The target is a bacterial cyclase.

Target sequence: MPVMMVKHKVADFKQWKEVFDSMNETRRGYGWTAHEVYQDAGDPNTVTIVNHMKDIQRAKEYGTSDVLRSGMAKAGVVSAPEILFLNDAEFKEY

Starting antibody Fv, numbered sequentially along each chain: VH: EVQLVESGGGLVQPGGSLRLSCAASGFTFDDYWIHWVRQAPGKGLEWVASIHPGDDSTYYADSVKGRFTISADTSKNTAYLQMNSLRAEDTAVYYCARRSDDSYTPGLAYWGQGTLVTVSS VL: DIQMTQSPSSLSASVGDRVTITCRASQSDVLLVAWYQQKPGKAPKLLIYSDSTLASGVPSRFSGSRSGTDFTLTISSLQPEDFATYYCQQENGWDITFGQGTKVEIK

A model of the two together, with the target as the first chain:
């Protein structure tokens, strides 16, 4: 199952999370099915999002969309995103 | 009909300033990002800056940060590019452009005719 | 910054030839690519968006494709009006990057 990992800095996590959550329905329309949100252990305003998607092409259309561009500006994203497309290899509990 | 018309280009000395205008018509100006893209003579296309006129959100290319300011006047349906501390390498035709529909179709479908900026002693 | 490197920088071709232009992204984080045609003294014209979708009014002899970080514009049978410079372009919601261009000249 493919995932899209995004890392960027935000001005304020709480305000970023409000805008991020306001776009849940929009993301679902582009083929996103779930997300995981992580804060860097040393900097709570450095955010990594692991995004799960059903439709990679439409998720890429979201990633290049004006709605995301506006959303990132309103959310207070302050660095260029690092973006990776990843596949599952293993999950293992000990 | 969607139209974008650039103006304000001209000859300016290094270190000088110039303001470009992008007059928009045929669409709801507040709802669309406006992009400035430049092209040095005989060279390729370079994105410069973008603005959403409805909320004044902006993005800048690294090559112009701190020197250029993009703005918009929604009462005049016009975007502006204020260019300060101009350098010879800023010499280019400057285009404004817009995507083909609201928010979801990538690519710049609408372009103005361009306005020439020459930075020379 | 994502860099888009086009090859070749120029080519000479005859009417009827199949022409292939490649744009390579510097990293795998390019989401989608658009292609533009530009004739001297004119603004660029959007040909293809979302890697392979033809823009309105663009002839079907133009096509786009993707393989990994390589993006390809193909003109299946070159016409006289196709002699121009072609640019690839990416965006990621943060910035926009163009390739340096490929000039297609008549042989």
């Amino acid at each position: 199952m493919p995932v899209m990992m995004v890392k960027h800095k935000v001005a304020d996590f709480k305000q970023w999370k409000e805008v991020f959550d306001s776009m849940n329905e929009t993301r679902r329309g582009y083929g996103w099915t779930a997300h995981e949100v992580y804060q860097d252990a040393g900097d709570p305003n450095t955010v990594t999002i692991v995004n799960h998607m059903k439709d990679i092409q439409r998720a890429k259309e979201y990633g290049t969309s004006d709605v995301l561009r506006s959303g990132m500006a309103k959310a207070g994203v302050v660095s260029a995103p690092e973006i990776l497309f990843l596949n599952d290899a293993e999950f293992k509990e000990y | 009909e969607v139209q974008l018309v650039e103006s304000g280009g001209g000859l300016v000395q290094p270190g000088g300033s110039l303001r470009l205008s992008c007059a928009a018509s045929g669409f709801t100006f507040d709802d669309y990002w406006i992009h400035w893209v430049r092209q040095a003579p005989g060279k390729g296309l370079e994105w410069v800056a973008s603005i959403h006129p409805g909320d004044d959100s902006t993005y800048y290319a690294d090559s112009v940060k701190g020197r250029f300011t993009i703005s918009a006047d929604t009462s005049k349906n016009t975007a502006y590019l204020q260019m300060n501390s101009l350098r010879a390498e800023d010499t280019a035709v400057y285009y404004c452009a817009r995507r083909s529909d609201d928010s979801y179709t990538p690519g710049l479908a609408y372009w103005g005719q361009g306005t020439l900026v020459t930075v020379s002693s | 910054d994502i860099q888009m490197t086009q090859s070749p920088s120029s080519l000479s071709a005859s009417v009827g030839d199949r022409v292939t232009i490649t744009c390579r992204a510097s990293q795998s984080d390019v989401l989608l690519v658009a292609w533009y045609q530009q004739k001297p003294g004119k603004a660029p014209k959007l040909l293809i968006y979302s890697d392979s979708t033809l823009a309105s009014g663009v002839p079907s002899r133009f096509s786009g494709s993707r393989s990994g970080t390589d993006f390809t514009l193909t003109i299946s049978s070159l016409q006289p009006e196709d002699f121009a410079t072609y640019y690839c372009q990416q965006e990621n919601g943060w910035d926009i990057t163009f390739g340096q261009g490929t000039k297609v000249e008549i042989k």

All structures and binding outcomes here are computer predictions, not measurements.

The first step combines heavy-chain S103I with light-chain S28T+D29A+D95L, and predicted binding is essentially unchanged. In CDR-H3, heavy-chain Ile103 gives up the serine's backbone hydrogen bond with target Asp66. On the light chain, Thr28 stays clear of the target, Ala29 rests against Ile83 as the aspartate did, and Leu95 reaches Ala80. Heavy-chain His35 also meets Arg69. Gains and losses may cancel, and the starting design remains the template.

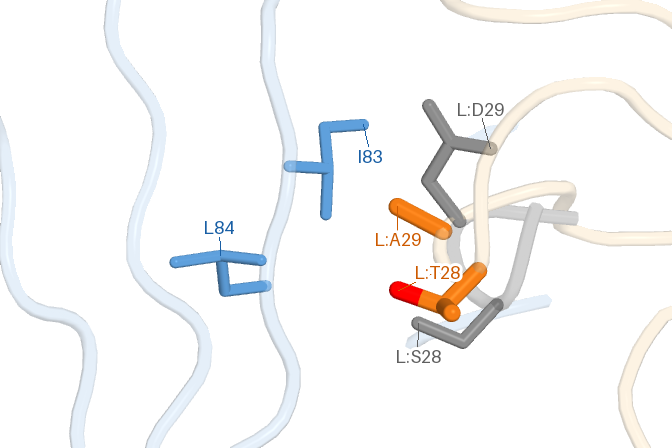
Light-chain D29A and S28T near target Ile83 and Leu84, with old side chains in gray, new ones in orange and target residues in blue. Throughout, dashed lines are the polar contacts of just the one model drawn; a bond that most other predictions lack is treated as absent in the text.

With heavy-chain Y59R+S103Y, computed binding stays about level. Tyr59 in CDR-H2 lies against target Arg69 and Ala73 and hydrogen bonds to their backbone, whereas the arginine finds no lasting partner. Heavy-chain Tyr103 loses the backbone bond with Asp66 and only grazes Ser65. These contacts appear dispensable here, but neither swap is kept.

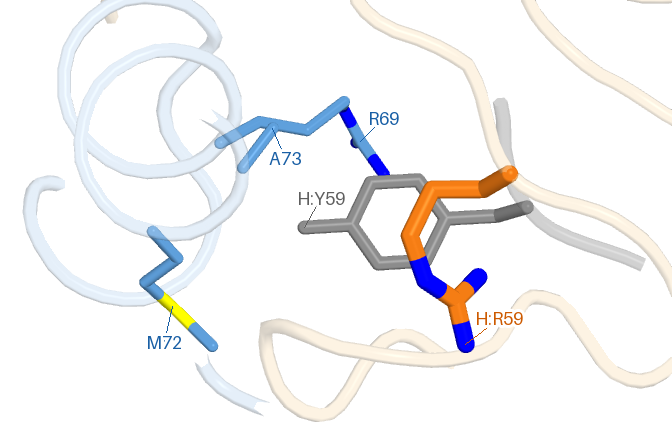
Heavy-chain Y59R beside target Arg69, Met72 and Ala73.

Heavy-chain P106E with light-chain T53K gives a better predicted binder. Heavy-chain position 106 in CDR-H3 only brushes target Thr64, as either proline or glutamate. In CDR-L2, light-chain Thr53 has no regular contact, while the longer, positive lysine forms a salt bridge with Glu61 on the target's helix. That bridge is the likelier explanation, although the swaps are not tested apart. Both enter the template.

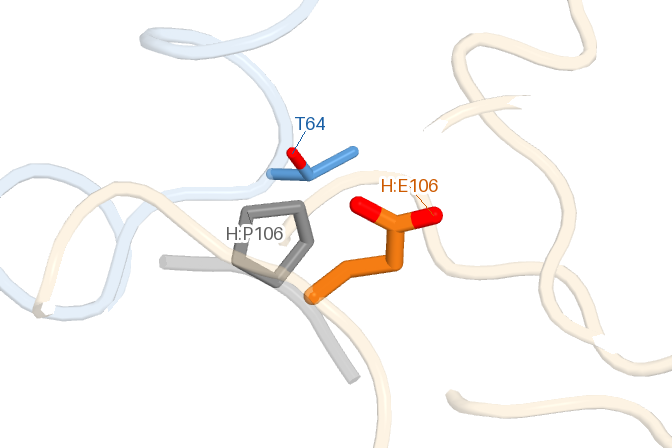
Heavy-chain P106E next to target Thr64.

Light-chain L31V+W94L is predicted to weaken binding severely. Trp94 in CDR-L3 spreads across the target loop from Val77 to Pro81, while the smaller leucine reaches only Met72 and Pro81. In CDR-L1, Val31 keeps most of the leucine's partners but loses Gly63. Light-chain Leu32 also parts from Glu61, and light-chain Glu91 from Thr64. Lost nonpolar coverage probably outweighs a new hydrogen bond from light-chain Asn92 to the Pro81 backbone.

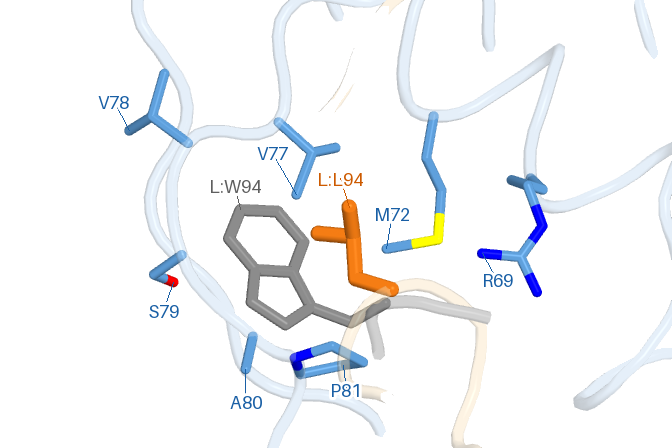
Light-chain W94L against target Arg69, Met72 and the Val77 to Pro81 loop.

Next come heavy-chain S57D and light-chain D29N, and computed binding goes down. Heavy-chain Asp57 in CDR-H2 makes a salt bridge with target Lys74, which the serine hardly reaches. Light-chain Asn29 still lies against Ile83, but its hydrogen bond moves from the backbone of Ile83 to that of Pro81, and light-chain Leu31 loses Lys60. The disturbance in CDR-L1 may cost more than the bridge returns, so the template stands.

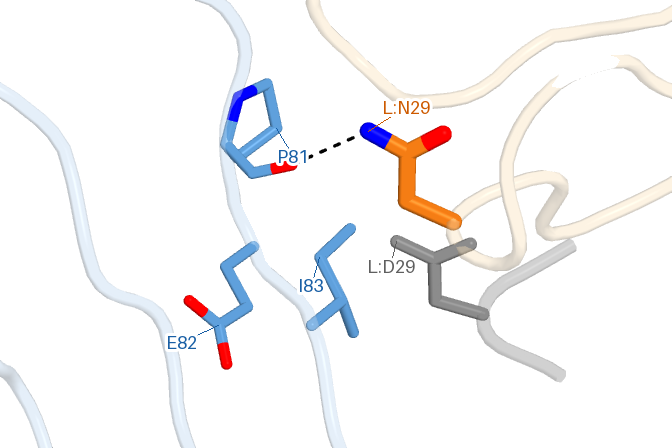
Light-chain D29N beside target Pro81, Glu82 and Ile83.

After heavy-chain R99Q and light-chain N92R, predicted binding is greatly reduced, and the complex cannot be placed reliably. In the template, heavy-chain Arg99 in CDR-H3 pairs with target Asp66 and hydrogen bonds to the Thr64 backbone. A neutral glutamine cannot form that salt bridge. Light-chain Asn92 sits at the edge of Gly63, Pro81 and Ile83, where an arginine might lack room. Either swap could be responsible.

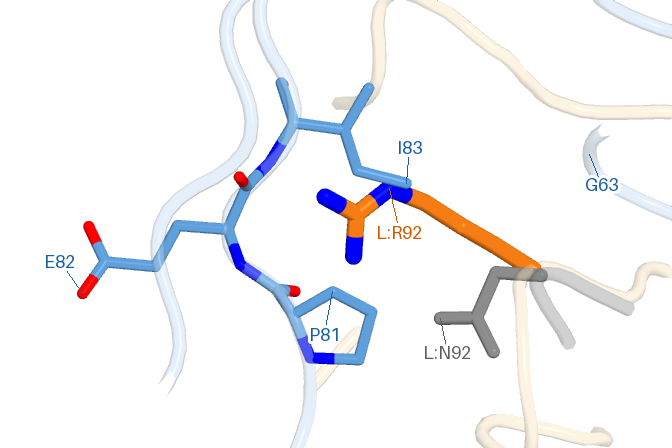
Light-chain N92R, overlaid on the template's pose, near target Gly63, Pro81, Glu82 and Ile83.

Heavy-chain D55E plus light-chain K53R leaves predicted binding about the same. Both swaps preserve charge, and their salt bridges persist, heavy-chain Glu55 in CDR-H2 with target Lys74 and light-chain Arg53 with Glu61. The glutamate adds a hydrogen bond to Ser70, while heavy-chain Tyr104 slips off target Tyr30. Exact side-chain length seems to matter little at these sites, and the template is retained.

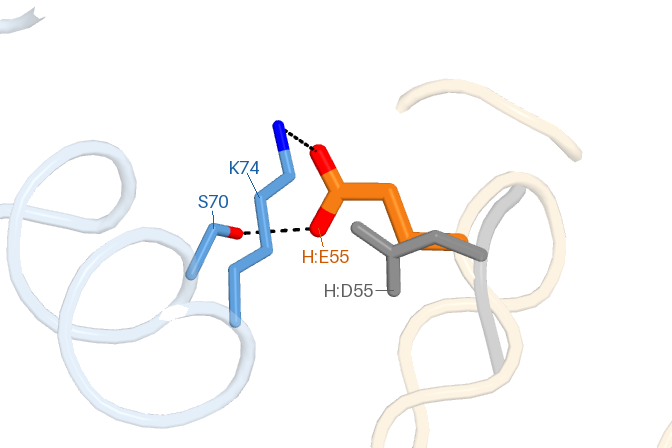
Heavy-chain D55E with target Ser70 and Lys74.

The variant with heavy-chain R99K and light-chain L32I is a poorer predicted binder. Heavy-chain Lys99 preserves the Asp66 salt bridge and the bond to the Thr64 backbone, but packs less against Asp66. In CDR-L1, Ile32 holds target Lys60 and Thr64 and loses Glu61. Looser packing may explain the drop, despite new hydrogen bonds from light-chain Ser50 to Gln57 and Glu61. The pair is set aside.

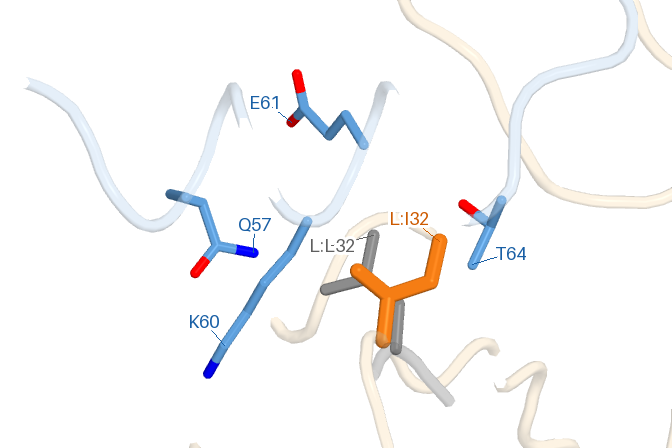
Light-chain L32I among target Gln57, Lys60, Glu61 and Thr64.

Computed binding goes up with heavy-chain Y104P and light-chain E91D. Heavy-chain Tyr104 lies against target Tyr30, whereas the proline settles on Glu61 and Thr64, and its rigid ring may help shape CDR-H3 to the helix. Light-chain Asp91 in CDR-L3 keeps the glutamate's Thr64 contact and Arg69 salt bridge. Heavy-chain Arg99 loses its bond to Thr64 but no longer sits near the like-charged Arg69. Elsewhere, heavy-chain Asp55 gains a hydrogen bond to Ser70 and light-chain Leu31 leaves Lys60. This variant becomes the template.

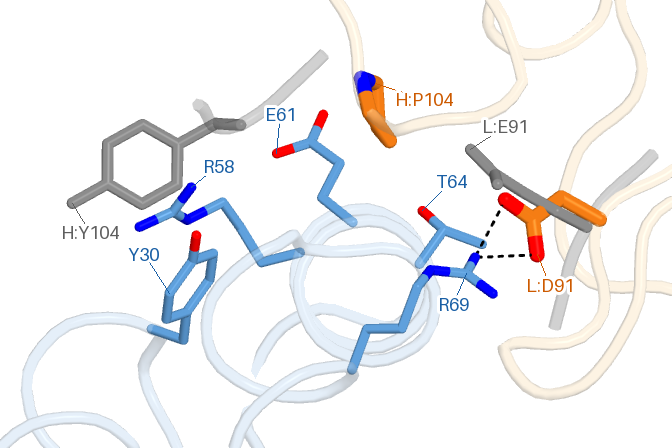
Light-chain E91D and heavy-chain Y104P with target Tyr30, Arg58, Glu61, Thr64 and Arg69.

Carrying heavy-chain T105H and light-chain L31F, the design is predicted to bind more weakly. Heavy-chain Thr105 in CDR-H3 hydrogen bonds to target Thr64, Asp66 and Arg69, and the bulkier histidine trades these for contact with Glu61. Light-chain Phe31 keeps the leucine's partners and adds Met4 and Lys60. The lost polar bonds are a plausible cause, though the larger ring may also fit poorly. Neither swap is adopted.

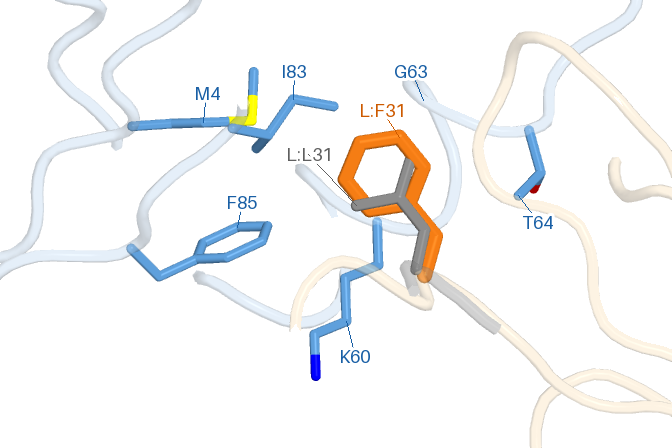
Light-chain L31F against target Met4, Lys60, Gly63, Thr64, Ile83 and Phe85.

For light-chain S50D+D91G, computed binding goes down sharply, and no dependable binding geometry emerges. Glycine removes the side chain that rests on target Thr64 and pairs with Arg69, and it may make CDR-L3 floppier. Ser50 in CDR-L2 only skims Gln57, but an aspartate there could bring negative charge close to Glu61. The two effects cannot be separated.

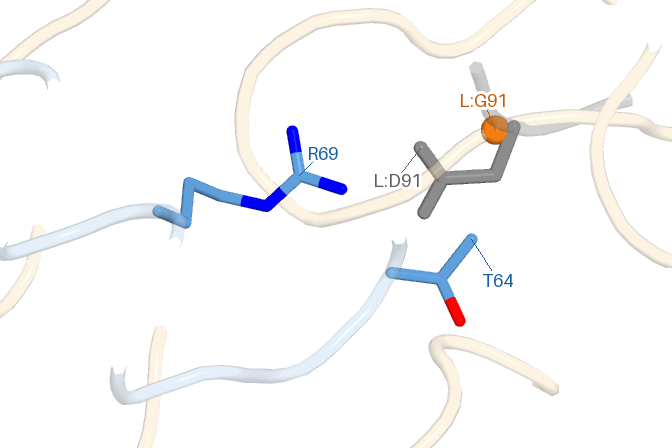
Light-chain D91G, superposed on the template's pose, with target Thr64 and Arg69.

The following step joins heavy-chain W33N+S57D+R99K to light-chain D91N, and predicted binding is improved. In CDR-H1, the small Asn33 gives up the tryptophan's contact with target Arg69 but still touches Asp66 and hydrogen bonds to Ser70. Heavy-chain Lys99 keeps the Asp66 salt bridge and bonds to the Thr64 backbone, heavy-chain His35 gains a bond to Asp66, and heavy-chain Asp57 lies against Ser70 and Lys74. Light-chain Asn91 stays on Thr64 without the Arg69 bridge, while light-chain Trp94 now engages Arg69. Heavy-chain Asp55 and Tyr59 lose hydrogen bonds.

Removing the bulky heavy-chain Trp33 may let the site repack, but no single swap can be credited. S57D and R99K appeared earlier in poorer predicted binders, so their companions seem to matter. All four pass into the template.

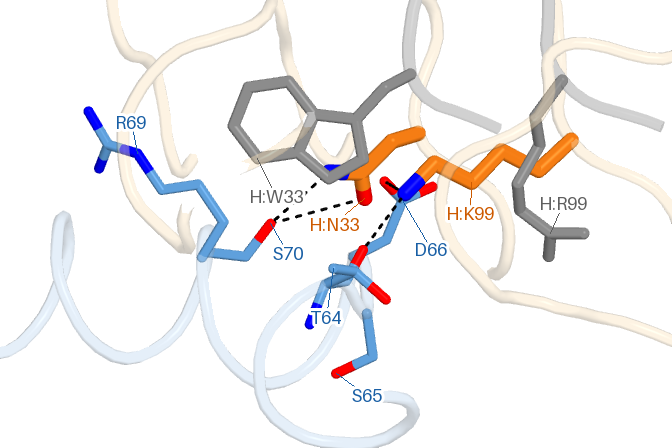
Heavy-chain W33N and R99K with target Thr64, Ser65, Asp66, Arg69 and Ser70.

Heavy-chain T105S together with light-chain W94D is a much poorer predicted binder, with no trustworthy pose. Light-chain Trp94 now covers target Arg69, Met72 and the Val77 to Pro81 loop, a largely nonpolar surface ill suited to a small, charged aspartate. Heavy-chain Thr105 touches only Glu61 in this template, so trimming it to serine looks the milder change.

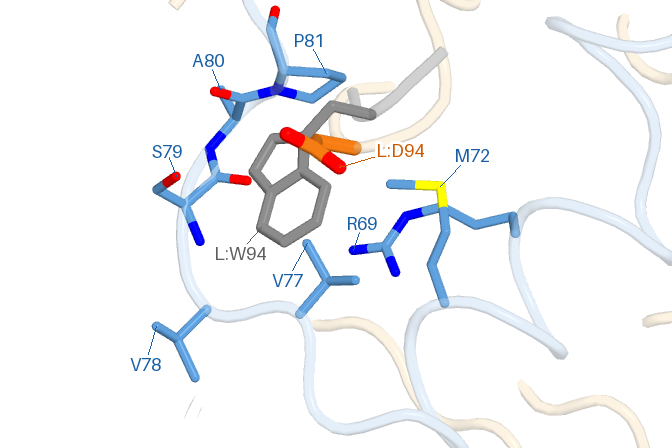
Light-chain W94D, placed on the template's pose, facing target Arg69, Met72 and Val77 to Pro81.

Light-chain L32M+W94I is predicted to bind far more weakly, and its placement is uncertain. Methionine replaces the leucine lying on target Lys60 and Thr64 with a more flexible chain. Isoleucine keeps position 94 nonpolar but lacks the indole's broad face. Taken with the leucine and aspartate variants, this suggests that the loop needs a large ring, although each of those swaps has a companion.

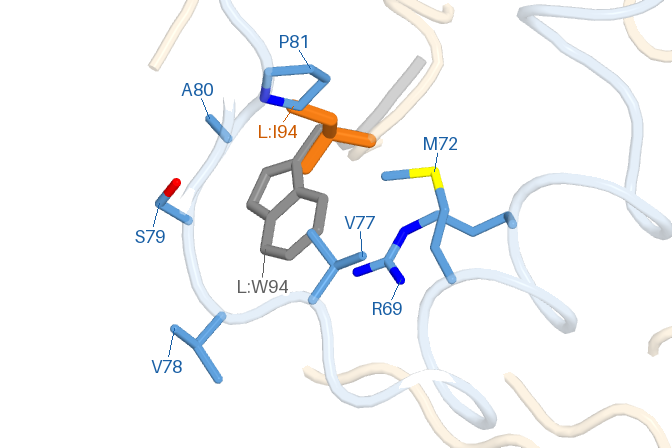
Light-chain W94I, mapped onto the template's pose, by target Arg69, Met72 and Val77 to Pro81.

With light-chain L31R+G93L, predicted binding is heavily reduced, and the antibody has no well-defined position on the target. Leu31 fits between the target helix and the strand residues Ile83 and Phe85, where arginine would put a positive charge on a greasy patch beside Lys60. Gly93 in CDR-L3 passes near Gly63, Arg69, Met72 and Pro81, probably leaving little space for a leucine.

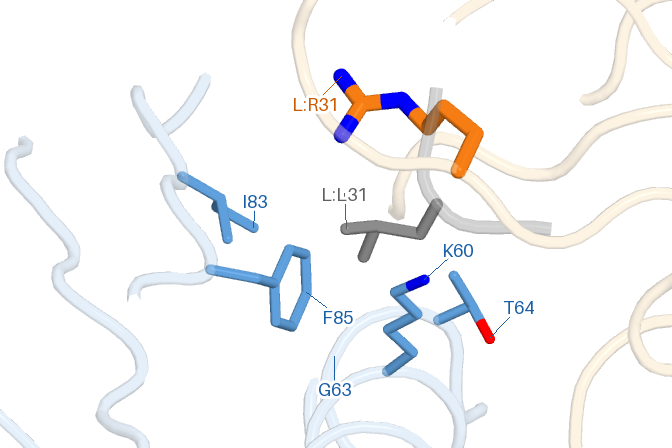
Light-chain L31R among target Lys60, Gly63, Thr64, Ile83 and Phe85.

Heavy-chain D57S+K99E makes computed binding go down steeply. Glu99 puts a negative charge against target Asp66, replacing the salt bridge with likely repulsion, and the bond to the Thr64 backbone disappears. Ser57 keeps Ser70 but loses Lys74, and light-chain Trp94 comes away from Arg69 and Met72. The charge reversal is the probable main cause, and the template stays.

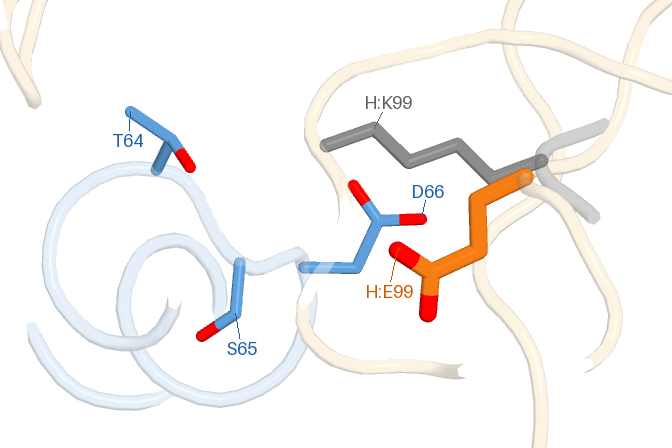
Heavy-chain K99E beside target Thr64, Ser65 and Asp66.

The best design overall is the template from step twelve, predicted to bind far more tightly than the start and with a confidently modelled interface. It carries heavy-chain W33N+S57D+R99K+Y104P+P106E and light-chain T53K+E91N.

Final sequence: VH: EVQLVESGGGLVQPGGSLRLSCAASGFTFDDYNIHWVRQAPGKGLEWVASIHPGDDDTYYADSVKGRFTISADTSKNTAYLQMNSLRAEDTAVYYCARKSDDSPTEGLAYWGQGTLVTVSS VL: DIQMTQSPSSLSASVGDRVTITCRASQSDVLLVAWYQQKPGKAPKLLIYSDSKLASGVPSRFSGSRSGTDFTLTISSLQPEDFATYYCQQNNGWDITFGQGTKVEIK

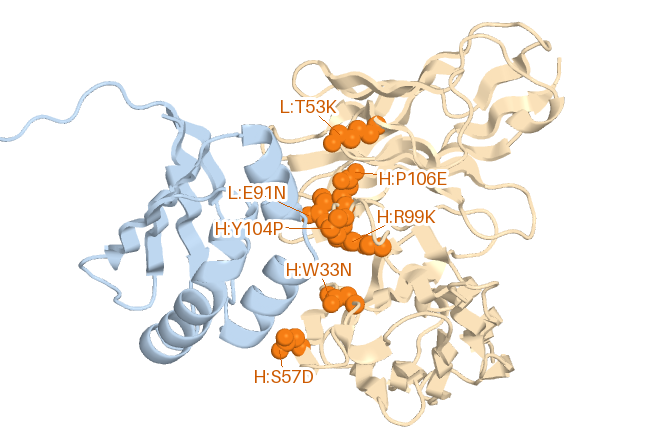
The whole final complex, with the target in pale blue, the binder in pale orange and side chains that differ from the start as orange spheres.

The predictions favor a binder that meets the target's helix with matched charges and covers the neighboring loop and strand with nonpolar side chains. Target Asp66 calls for lysine or arginine at heavy-chain 99, and Glu61 for either at light-chain 53. Tryptophan at light-chain 94 suits Met72 and the Val77 to Pro81 loop, while leucines at light-chain 31 and 32 suit the surface running from Lys60 and Thr64 to Ile83 and Phe85. Around Thr64, Asp66 and Ser70, the favored combination is compact: heavy-chain Asn33, Asp57, Pro104 and Thr105, with light-chain Asn91. A salt bridge to Arg69 appears optional.

Since the swaps come in groups, the warnings are inferences. The predictions argue against a neutral or acidic residue at heavy-chain 99, a smaller side chain at light-chain 94, a positive charge at light-chain 31, glycine at light-chain 91, and added bulk at light-chain 92 or 93.